Designing a nanobody against the sulfurtransferase TusD

A phenylalanine on a helix of TusD offers its broad, nonpolar ring to a binding partner. It belongs to the site considered here, on the sulfurtransferase TusD from insect endosymbionts, and the binder is a 117-residue nanobody. All structures and effects on binding in this account are inferred by computation, and none has been measured.

Target sequence: MILNYCMMVNSPAYGKQQTKTALQFAKTLLKCNHHINTIFFYQDGVTNANCLHTSASDEINIVLAWCQLAQKFKIKLNICVSASIRRGIINTEQTKLFNIKNTSSGNIQPDFNLVGLGSFAQELFICNRFIQF

Starting nanobody: QVQLVESGGGLVQPGGSLRLSCAASRSIDSNFLVGWYRQAPGKERESVASHYEGEPDYYADSVKGRFTISRDNAKNTVYLQMNSLKPEDTAVYYCTTLNFKTGEKSWGQGTQVTVSS

The two are predicted to dock like this:
Amino acid sequence: MILNYCMMVNSPAYGKQQTKTALQFAKTLLKCNHHINTIFFYQDGVTNANCLHTSASDEINIVLAWCQLAQKFKIKLNICVSASIRRGIINTEQTKLFNIKNTSSGNIQPDFNLVGLGSFAQELFICNRFIQF
Amino acid sequence: QVQLVESGGGLVQPGGSLRLSCAASRSIDSNFLVGWYRQAPGKERESVASHYEGEPDYYADSVKGRFTISRDNAKNTVYLQMNSLKPEDTAVYYCTTLNFKTGEKSWGQGTQVTVSS
């Protein structure tokens, strides 16, 4: 039976093991021919969309890993707009709206979409499984 | 599993108001996303309003400024205040919850709202 998953990632890109666990879980699901409709990044999880992270030469680039996975399997990468603003994760439009100086393009990796938590509700009711990290 | 029972639907003239109620069978805490969906004949079910503690309430563009979601923790009840009703608001309205700790989803049975002269 093929299942559709929605994932929520609350854990930051770096500093906690839970995000690496989430990435491995997603890879395993896809190897097993299940589908992931959406990965929703909430709270500290929005830092997974920060394109200004750089990895040490011996570390995985978690932001890029999410993007590669999403591109290959057509997964929506969504970040919570309120959690993102609170944590300094912003797009070009928001730099203008909030009059943020010293940047014109913000720091959101292009593969990620800003959404409200309420719009994620529609995804949650059509998926078979909801898992969070 | 939380059981949900909607009430407050009915027939109302355009411009009128209704307040939908959704009683939950047990306590719903801050881990619950609560919301209202509607389904008109021949259309897909759509999210109308959602509430999650610590986040702005969500409203569909078609209802912004007219509908208000709220909850009464003492009564374990979720409300949808619907003002300035239009014929386009005619649908079956469903109360929903999702427990973010467990992944448990619940739907009510639905309550019919009909807006017609």

Residues are numbered sequentially along each chain, without an antibody numbering scheme. The target's phenylalanine is Phe125, and at the start it lies against the binder's Tyr37 and Trp107 in the framework, and Thr96 and Lys105 in CDR3, the third binding loop. The same target helix carries Leu117, Gly118, Phe120, Ala121 and Leu124, while nearby strands supply Met8, Tyr42, Phe130 and Gln132. Each step makes one or more swaps in the best nanobody so far, called the reference.

1. What happens when Glu55→Tyr in CDR2 is paired with Thr96→Gln in CDR3? Predicted binding is greatly reduced. In the reference, Glu55 forms hydrogen bonds with the target's Tyr42 and Ser82, and Thr96 rests against its Phe125. The variant cannot be placed reliably, so its contacts are unknown. Replacing a carboxylate with a bulky ring may break those hydrogen bonds, and a longer polar side chain may fit poorly beside Phe125, but either swap could be responsible.

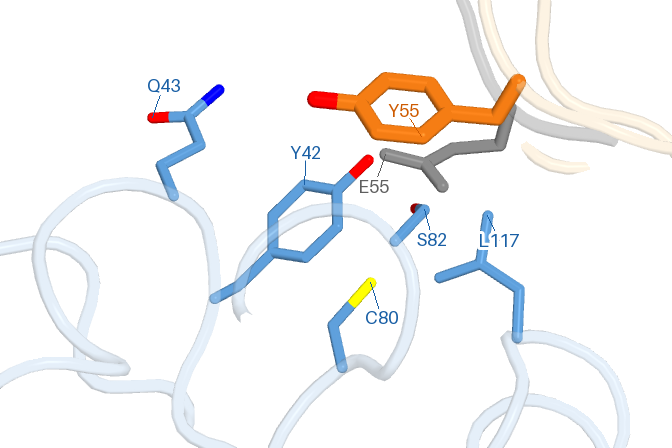
Glu55→Tyr is shown near target Tyr42, Ser82 and Leu117, with the old side chain in gray, the new one in orange and the target's residues in blue. Here and below, any dashes link polar atoms that lie close in one sampled model; the text counts only contacts that most of the models share.

2. How does Phe100→Tyr, which adds a hydroxyl group in CDR3, affect the design? Predicted affinity falls steeply. Phe100 nestles among the target's Met8, Leu117, Leu124 and Phe130, while its backbone forms a hydrogen bond with target Gln132. No dependable arrangement emerges with tyrosine. A plausible reading is that this greasy pocket lacks either room or a partner for the hydroxyl, which is costly to take out of water.

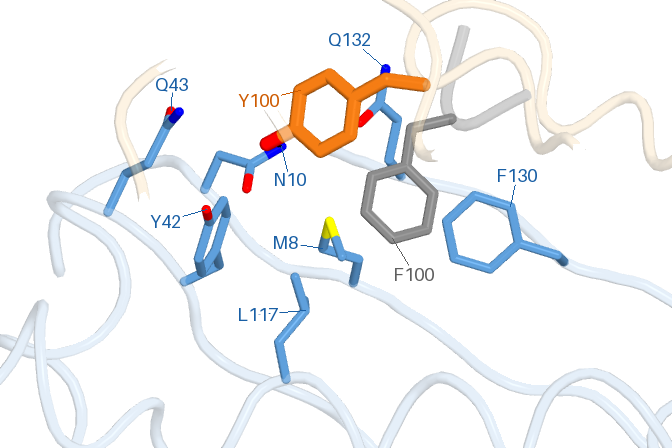
Phe100→Tyr is shown among target Met8, Leu117, Phe130 and Gln132.

3. What follows from Leu98→Gln and Ser106→Val, both in CDR3? The modelled interface deteriorates badly. Leu98 lies against target Leu124, whereas Ser106 only grazes target Phe125, and the variant's position is uncertain. Putting an amide into a contact between leucines is the likelier cause, although the swaps are not separated.

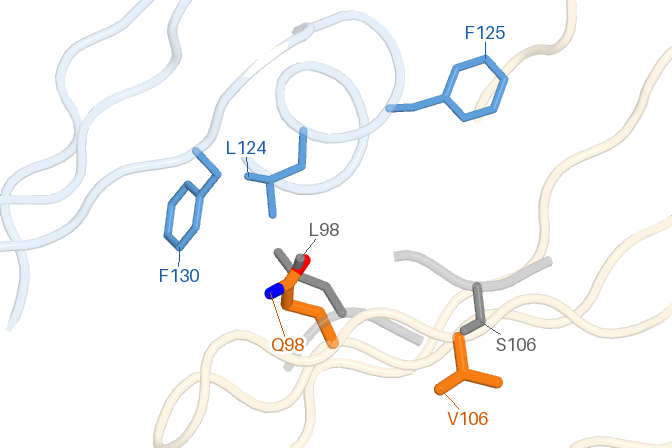
Leu98→Gln and Ser106→Val appear beside target Leu124, Phe125 and Phe130.

4. And what of Asp57→Thr in CDR2 with Lys101→Arg in CDR3? Predicted binding is essentially unchanged, and neither swap is kept. Position 57 has no lasting contact with the target in either form, and arginine at 101 skims target Gln132 just as lysine does. Elsewhere, binder Glu55 gains contact with target Leu117 and binder Phe100 loses contact with target Phe130. The swapped positions seem too peripheral for these changes to matter much.

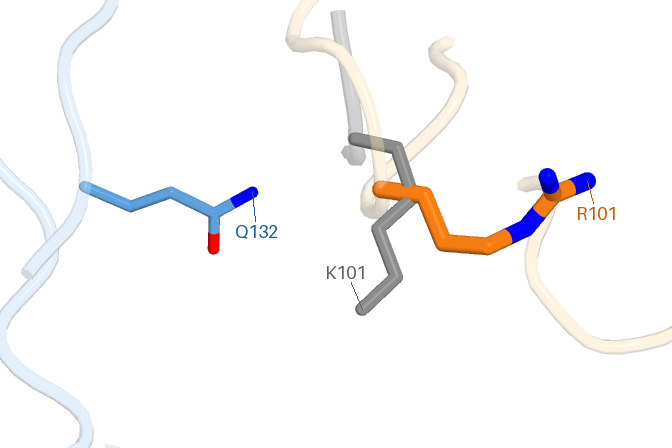
Lys101→Arg is drawn next to target Gln132.

5. Where do Thr96→Met and Phe100→Thr take the design? Computed binding goes down. These CDR3 swaps alter both the contact with target Phe125 and the occupant of the pocket around target Met8, and no trustworthy placement results. Threonine is short and partly polar, so it may leave that pocket underfilled, though the longer methionine could also contribute.

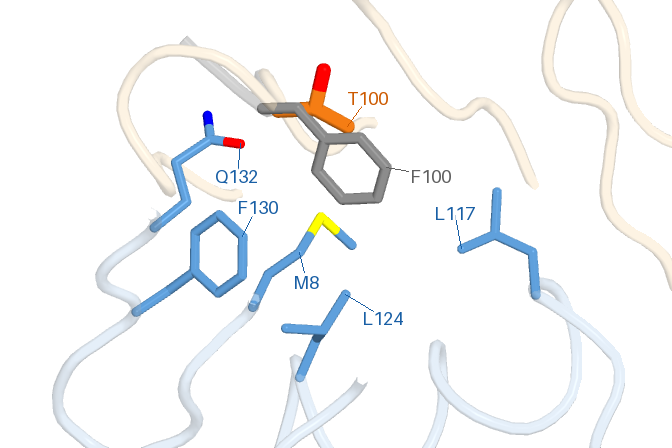
Phe100→Thr is overlaid on the reference pose, with target Met8, Leu117, Leu124 and Phe130.

6. What is the effect of Lys105→Ser in CDR3? This swap is expected to reduce affinity sharply. Lysine donates hydrogen bonds to the backbone of target Leu124 and Cys127, and lays its carbon chain against Leu124 and Phe125. The end of a helix exposes carbonyl oxygens that suit a positive amine. The serine variant has no well-defined position, but its side chain is probably too short to do either job.

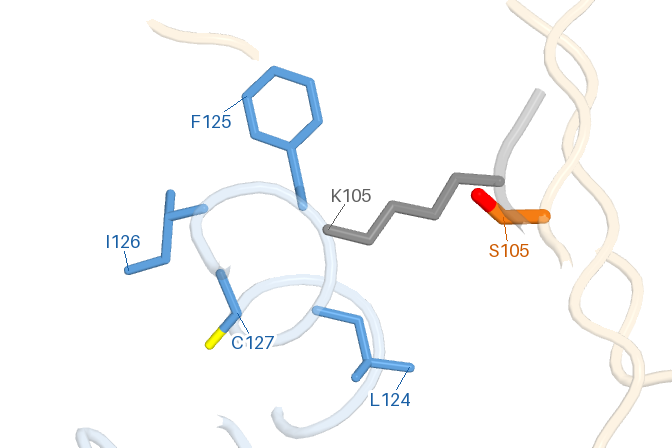
Lys105→Ser is shown with target Leu124, Phe125, Ile126 and Cys127.

7. How does Phe100→Val fare on its own? Predicted affinity falls. Valine keeps the nonpolar character of the ring it replaces, yet the complex is no longer modelled with confidence. Being hydrophobic is apparently not enough here: a short side chain that branches next to the backbone may not reach far enough toward target Met8 and Phe130.

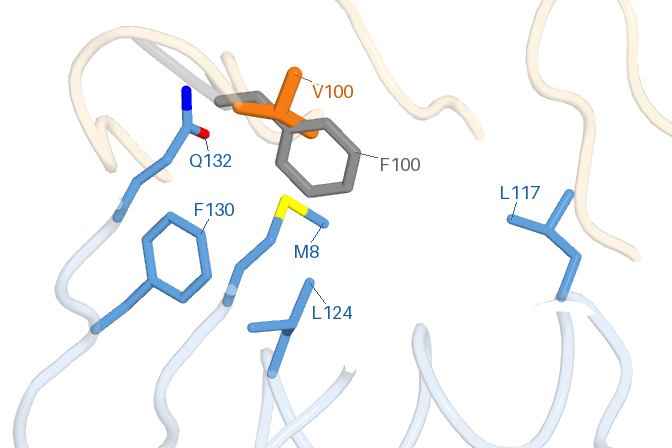
Phe100→Val appears among target Met8, Leu117, Leu124 and Phe130.

8. What does Gly103→Ile do in CDR3? Predicted binding is reduced. The glycine makes only glancing contact with target Phe130, and the isoleucine cannot be located reliably, so the contacts do not explain the loss. Crowding or a change in loop shape is possible, since glycine permits backbone angles that isoleucine resists.

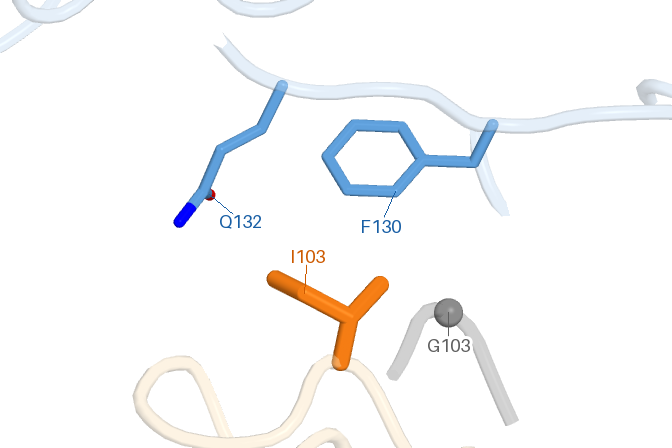
Gly103→Ile is drawn near target Phe130 and Gln132.

9. What comes of combining Leu33→Met in CDR1 with Phe100→Arg? The modelled interface deteriorates. In the reference, Leu33 touches target Ala121 and Phe100 occupies the nonpolar pocket, while the variant settles into no clear arrangement. Burying arginine's charge would be expensive, which suggests a cause without excluding the methionine.

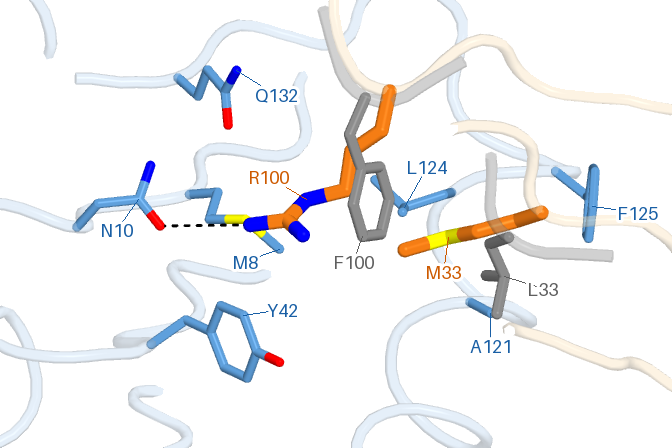
Phe100→Arg and Leu33→Met are shown with target Met8, Ala121, Leu124 and Gln132.

10. How does the design respond to Tyr58→His in CDR2? Computed binding stays about level, and the starting design remains the reference. Histidine lies against target Gly118 as tyrosine does. Glycine leaves the helix backbone exposed, and either flat ring seems able to cover it.

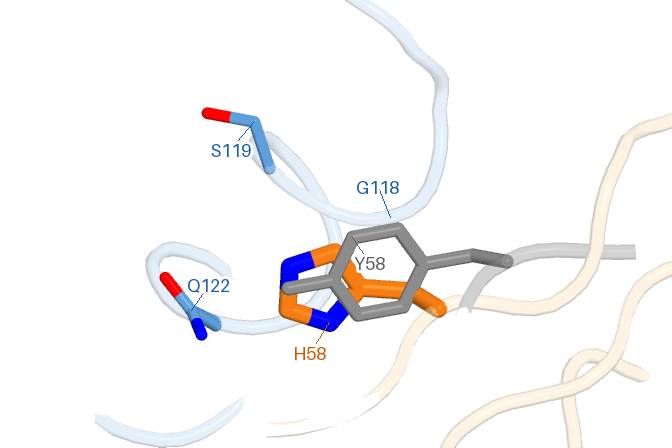
Tyr58→His appears beside target Gly118, Ser119 and Gln122.

11. What about Ser50→Asn, also in CDR2? Predicted affinity rises greatly, and this variant becomes the reference. Serine hardly reaches target Gly118 and Ala121, whereas asparagine sits against Gly118 and forms a hydrogen bond with its backbone. Neighbours adjust too: binder Glu55, Tyr58 and Leu98 gain contact with target Leu117, Gln122 and Phe125 respectively, while binder Tyr37 loses its hydrogen bonds to the backbone of target Ala121 and Gln122. The larger side chain probably closes a gap and helps the nanobody settle against the helix.

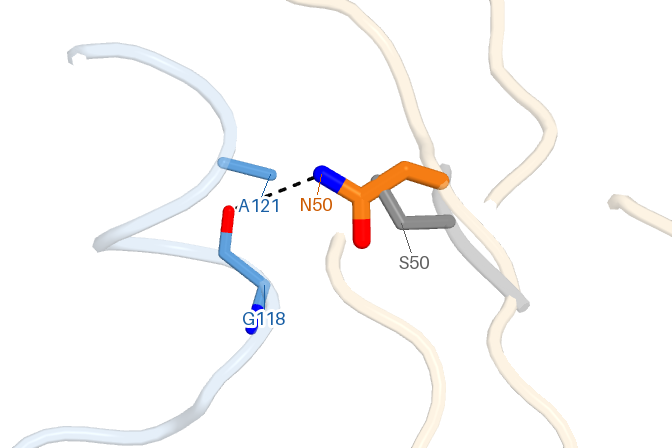
Ser50→Asn is drawn with target Gly118 and Ala121.

12. What results when Tyr58→Leu, Thr96→Asn and Lys105→Arg come together? Computed binding goes down a long way. In the reference, Tyr58 covers target Gly118 and forms a hydrogen bond with Gln122, Thr96 meets target Phe125, and Lys105 holds the backbone at the helix end. Leucine cannot make that hydrogen bond, and asparagine lacks threonine's methyl group. With no reliable model of the new contacts, the loss cannot be assigned to any one swap.

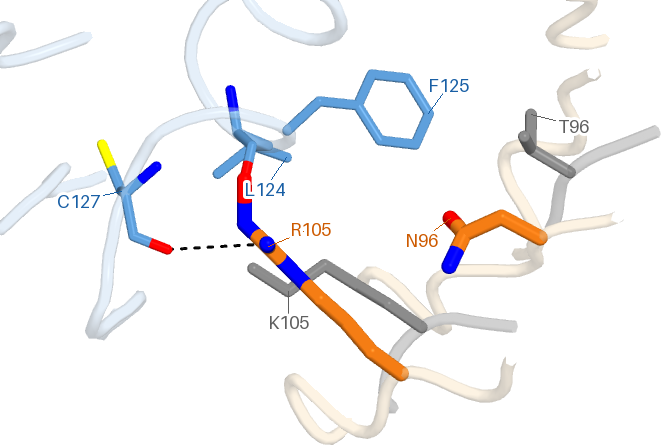
Lys105→Arg and Thr96→Asn are shown near target Leu124, Phe125 and Cys127.

13. What does Lys105→Arg do alone? Predicted binding is reduced, though less severely than with the triple swap. Arginine retains the hydrogen bonds to the backbone of target Leu124 and Cys127 and the contact with Phe125, so the contacts offer no explanation. Its broad, flat tip may simply fit less comfortably than lysine's compact amine.

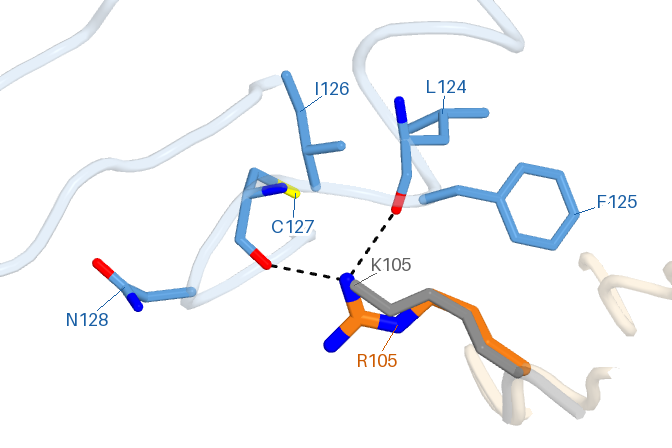
Lys105→Arg appears alongside target Leu124, Phe125, Cys127 and Asn128.

14. How do Leu33→Lys, Phe100→Ile and Ser106→Arg act in combination? The modelled interface deteriorates severely, leaving the nanobody's placement in doubt. The swaps put positive charges where the binder meets target Ala121 and brushes target Phe125, and they reshape the residue in the pocket. Charge against a nonpolar surface is a likely penalty, and isoleucine branches early as valine does, but their shares are unknown.

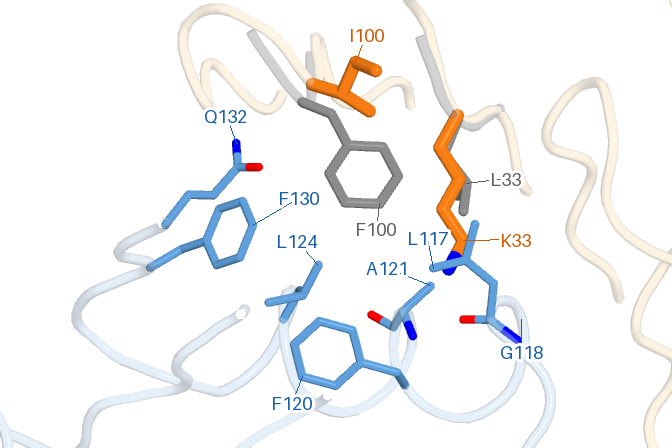
Phe100→Ile and Leu33→Lys are overlaid on the reference pose, with target Leu117, Phe120, Ala121 and Phe130.

15. What is the outcome of Tyr52→Leu in CDR2 with Leu98→Phe and Glu104→Asp in CDR3? Predicted binding is improved, and all three swaps enter the reference. Leu52 keeps tyrosine's contact with target Leu117 and adds Tyr42. Phe98 stays on target Leu124 and trades Phe125 for Phe130, while position 104 makes no steady contact before or after. Binder Leu33, Asn50 and Tyr58 also close in on target Leu117, although Asn50 gives up its hydrogen bond, and binder Tyr37 and Ser47 lose contact with target Phe125 and Gln122 respectively. A better nonpolar fit at 52 and 98 may outweigh those losses, but no swap is tested alone.

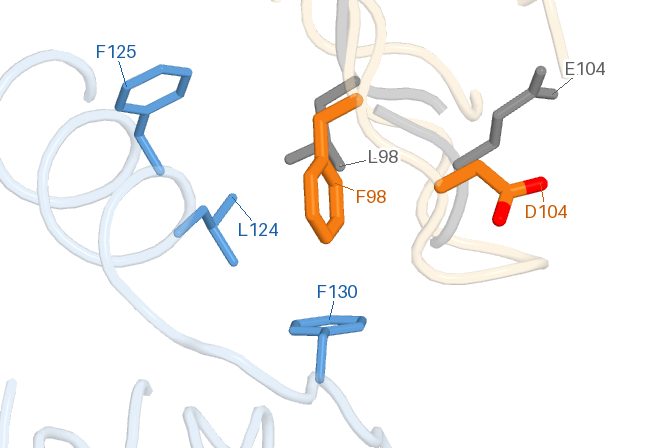
Leu98→Phe and Glu104→Asp are drawn with target Leu124, Phe125 and Phe130.

16. What happens with Phe98→Asp? Predicted affinity falls drastically. The ring lies against target Leu124 and Phe130, and with aspartate no credible placement is found. A short, charged side chain would lose that contact and have to shed water with no partner to compensate. This agrees with the suspicion about glutamine at the same position in step 3.

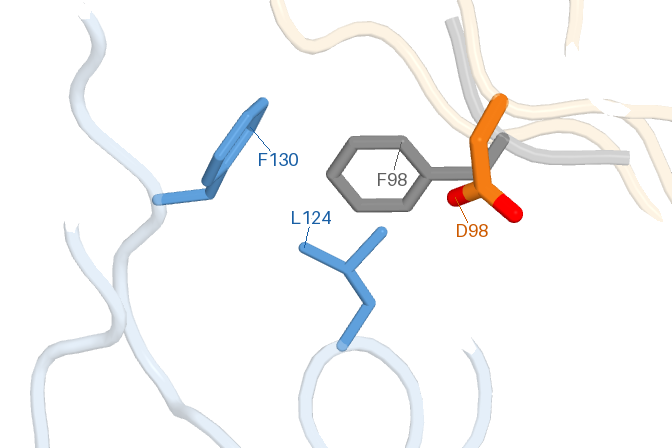
Phe98→Asp is shown beside target Leu124 and Phe130.

17. How does Leu52→Ile, an exchange of isomers, compare with the reference? Computed binding goes down. Leucine touches both Tyr42 and Leu117 of the target, while isoleucine keeps only Leu117. Their size and greasiness are nearly the same, so shape is the probable cause, with the branch nearer the backbone leaving less bulk toward Tyr42.

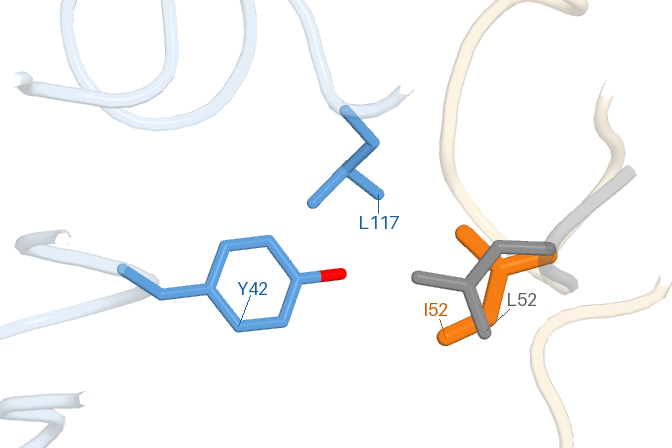
Leu52→Ile appears with target Tyr42 and Leu117.

18. What do Asn50→Tyr and Phe100→Leu bring as a pair? They are expected to enhance affinity, and both are carried forward. Asn50 touches only target Leu117 in the reference, whereas tyrosine extends along the helix to Ala121 and Phe125 as well. Leu100 keeps the contact with target Phe120 and the backbone hydrogen bond to Gln132, but lets go of Met8, Leu124 and Phe130. Binder Leu33 also gains contact with target Phe120. The broader coverage at 50 may pay for the smaller residue at 100, though the pair does not reveal whether leucine helps or is merely tolerated.

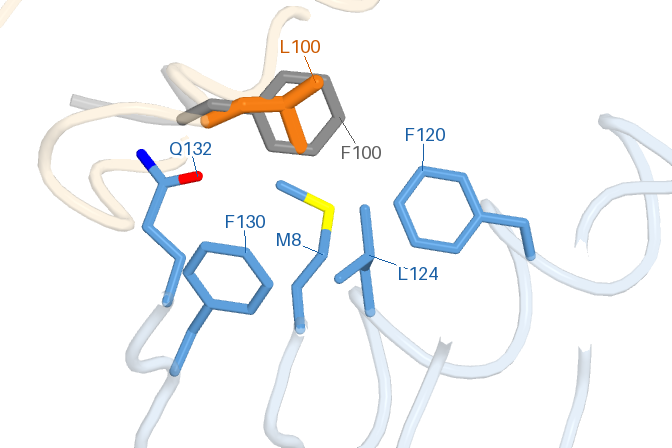
Phe100→Leu is drawn among target Met8, Phe120, Leu124, Phe130 and Gln132.

The design from step 18 is the best overall. It carries Ser50→Tyr (by way of asparagine), Tyr52→Leu, Leu98→Phe, Phe100→Leu and Glu104→Asp. Its interface is modelled with confidence, and its predicted binding is greatly improved over the start.

Final nanobody: QVQLVESGGGLVQPGGSLRLSCAASRSIDSNFLVGWYRQAPGKERESVAYHLEGEPDYYADSVKGRFTISRDNAKNTVYLQMNSLKPEDTAVYYCTTFNLKTGDKSWGQGTQVTVSS

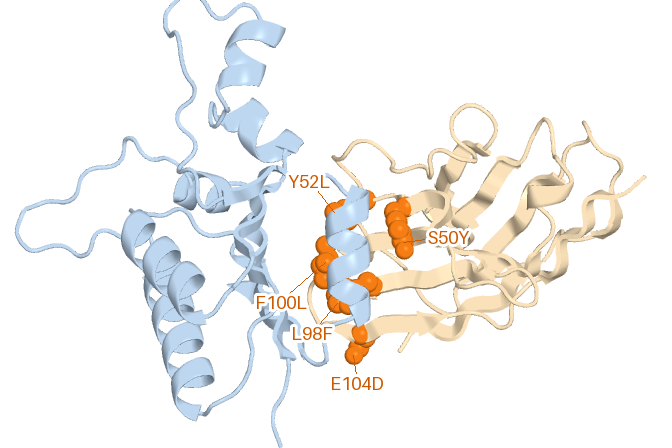
The whole final complex is shown with the target in pale blue, the binder in pale orange and the side chains that differ from the start as orange spheres.

What, then, does this target want from a binder? The predictions favor close, mostly nonpolar coverage of its helix from Leu117 to Phe125 and of the neighbouring strands. Binder Leu33, Tyr50 and Tyr58 line the helix, with Thr96 and Trp107 against target Phe125. Position 50 does better with more reach than serine, and histidine serves about as well as tyrosine at 58. Leucine is preferred to isoleucine at 52, and a large hydrophobic residue suits 98. Position 100 accepts phenylalanine, or leucine in the company of Tyr50, with its backbone bonded to target Gln132.

Around this core, the predictions favor keeping the binder's polar anchors. Lys105 meets the backbone at the helix end and outperforms both serine and arginine. Glu55, never swapped alone, forms hydrogen bonds with target Tyr42 and Ser82 and, in the final design, a salt bridge with Arg86. The computed outcomes argue against aspartate at 98, tyrosine or valine at 100 and isoleucine in place of Gly103, and the combined swaps suggest a wider caution about placing charged or polar side chains in the nonpolar centre of the site.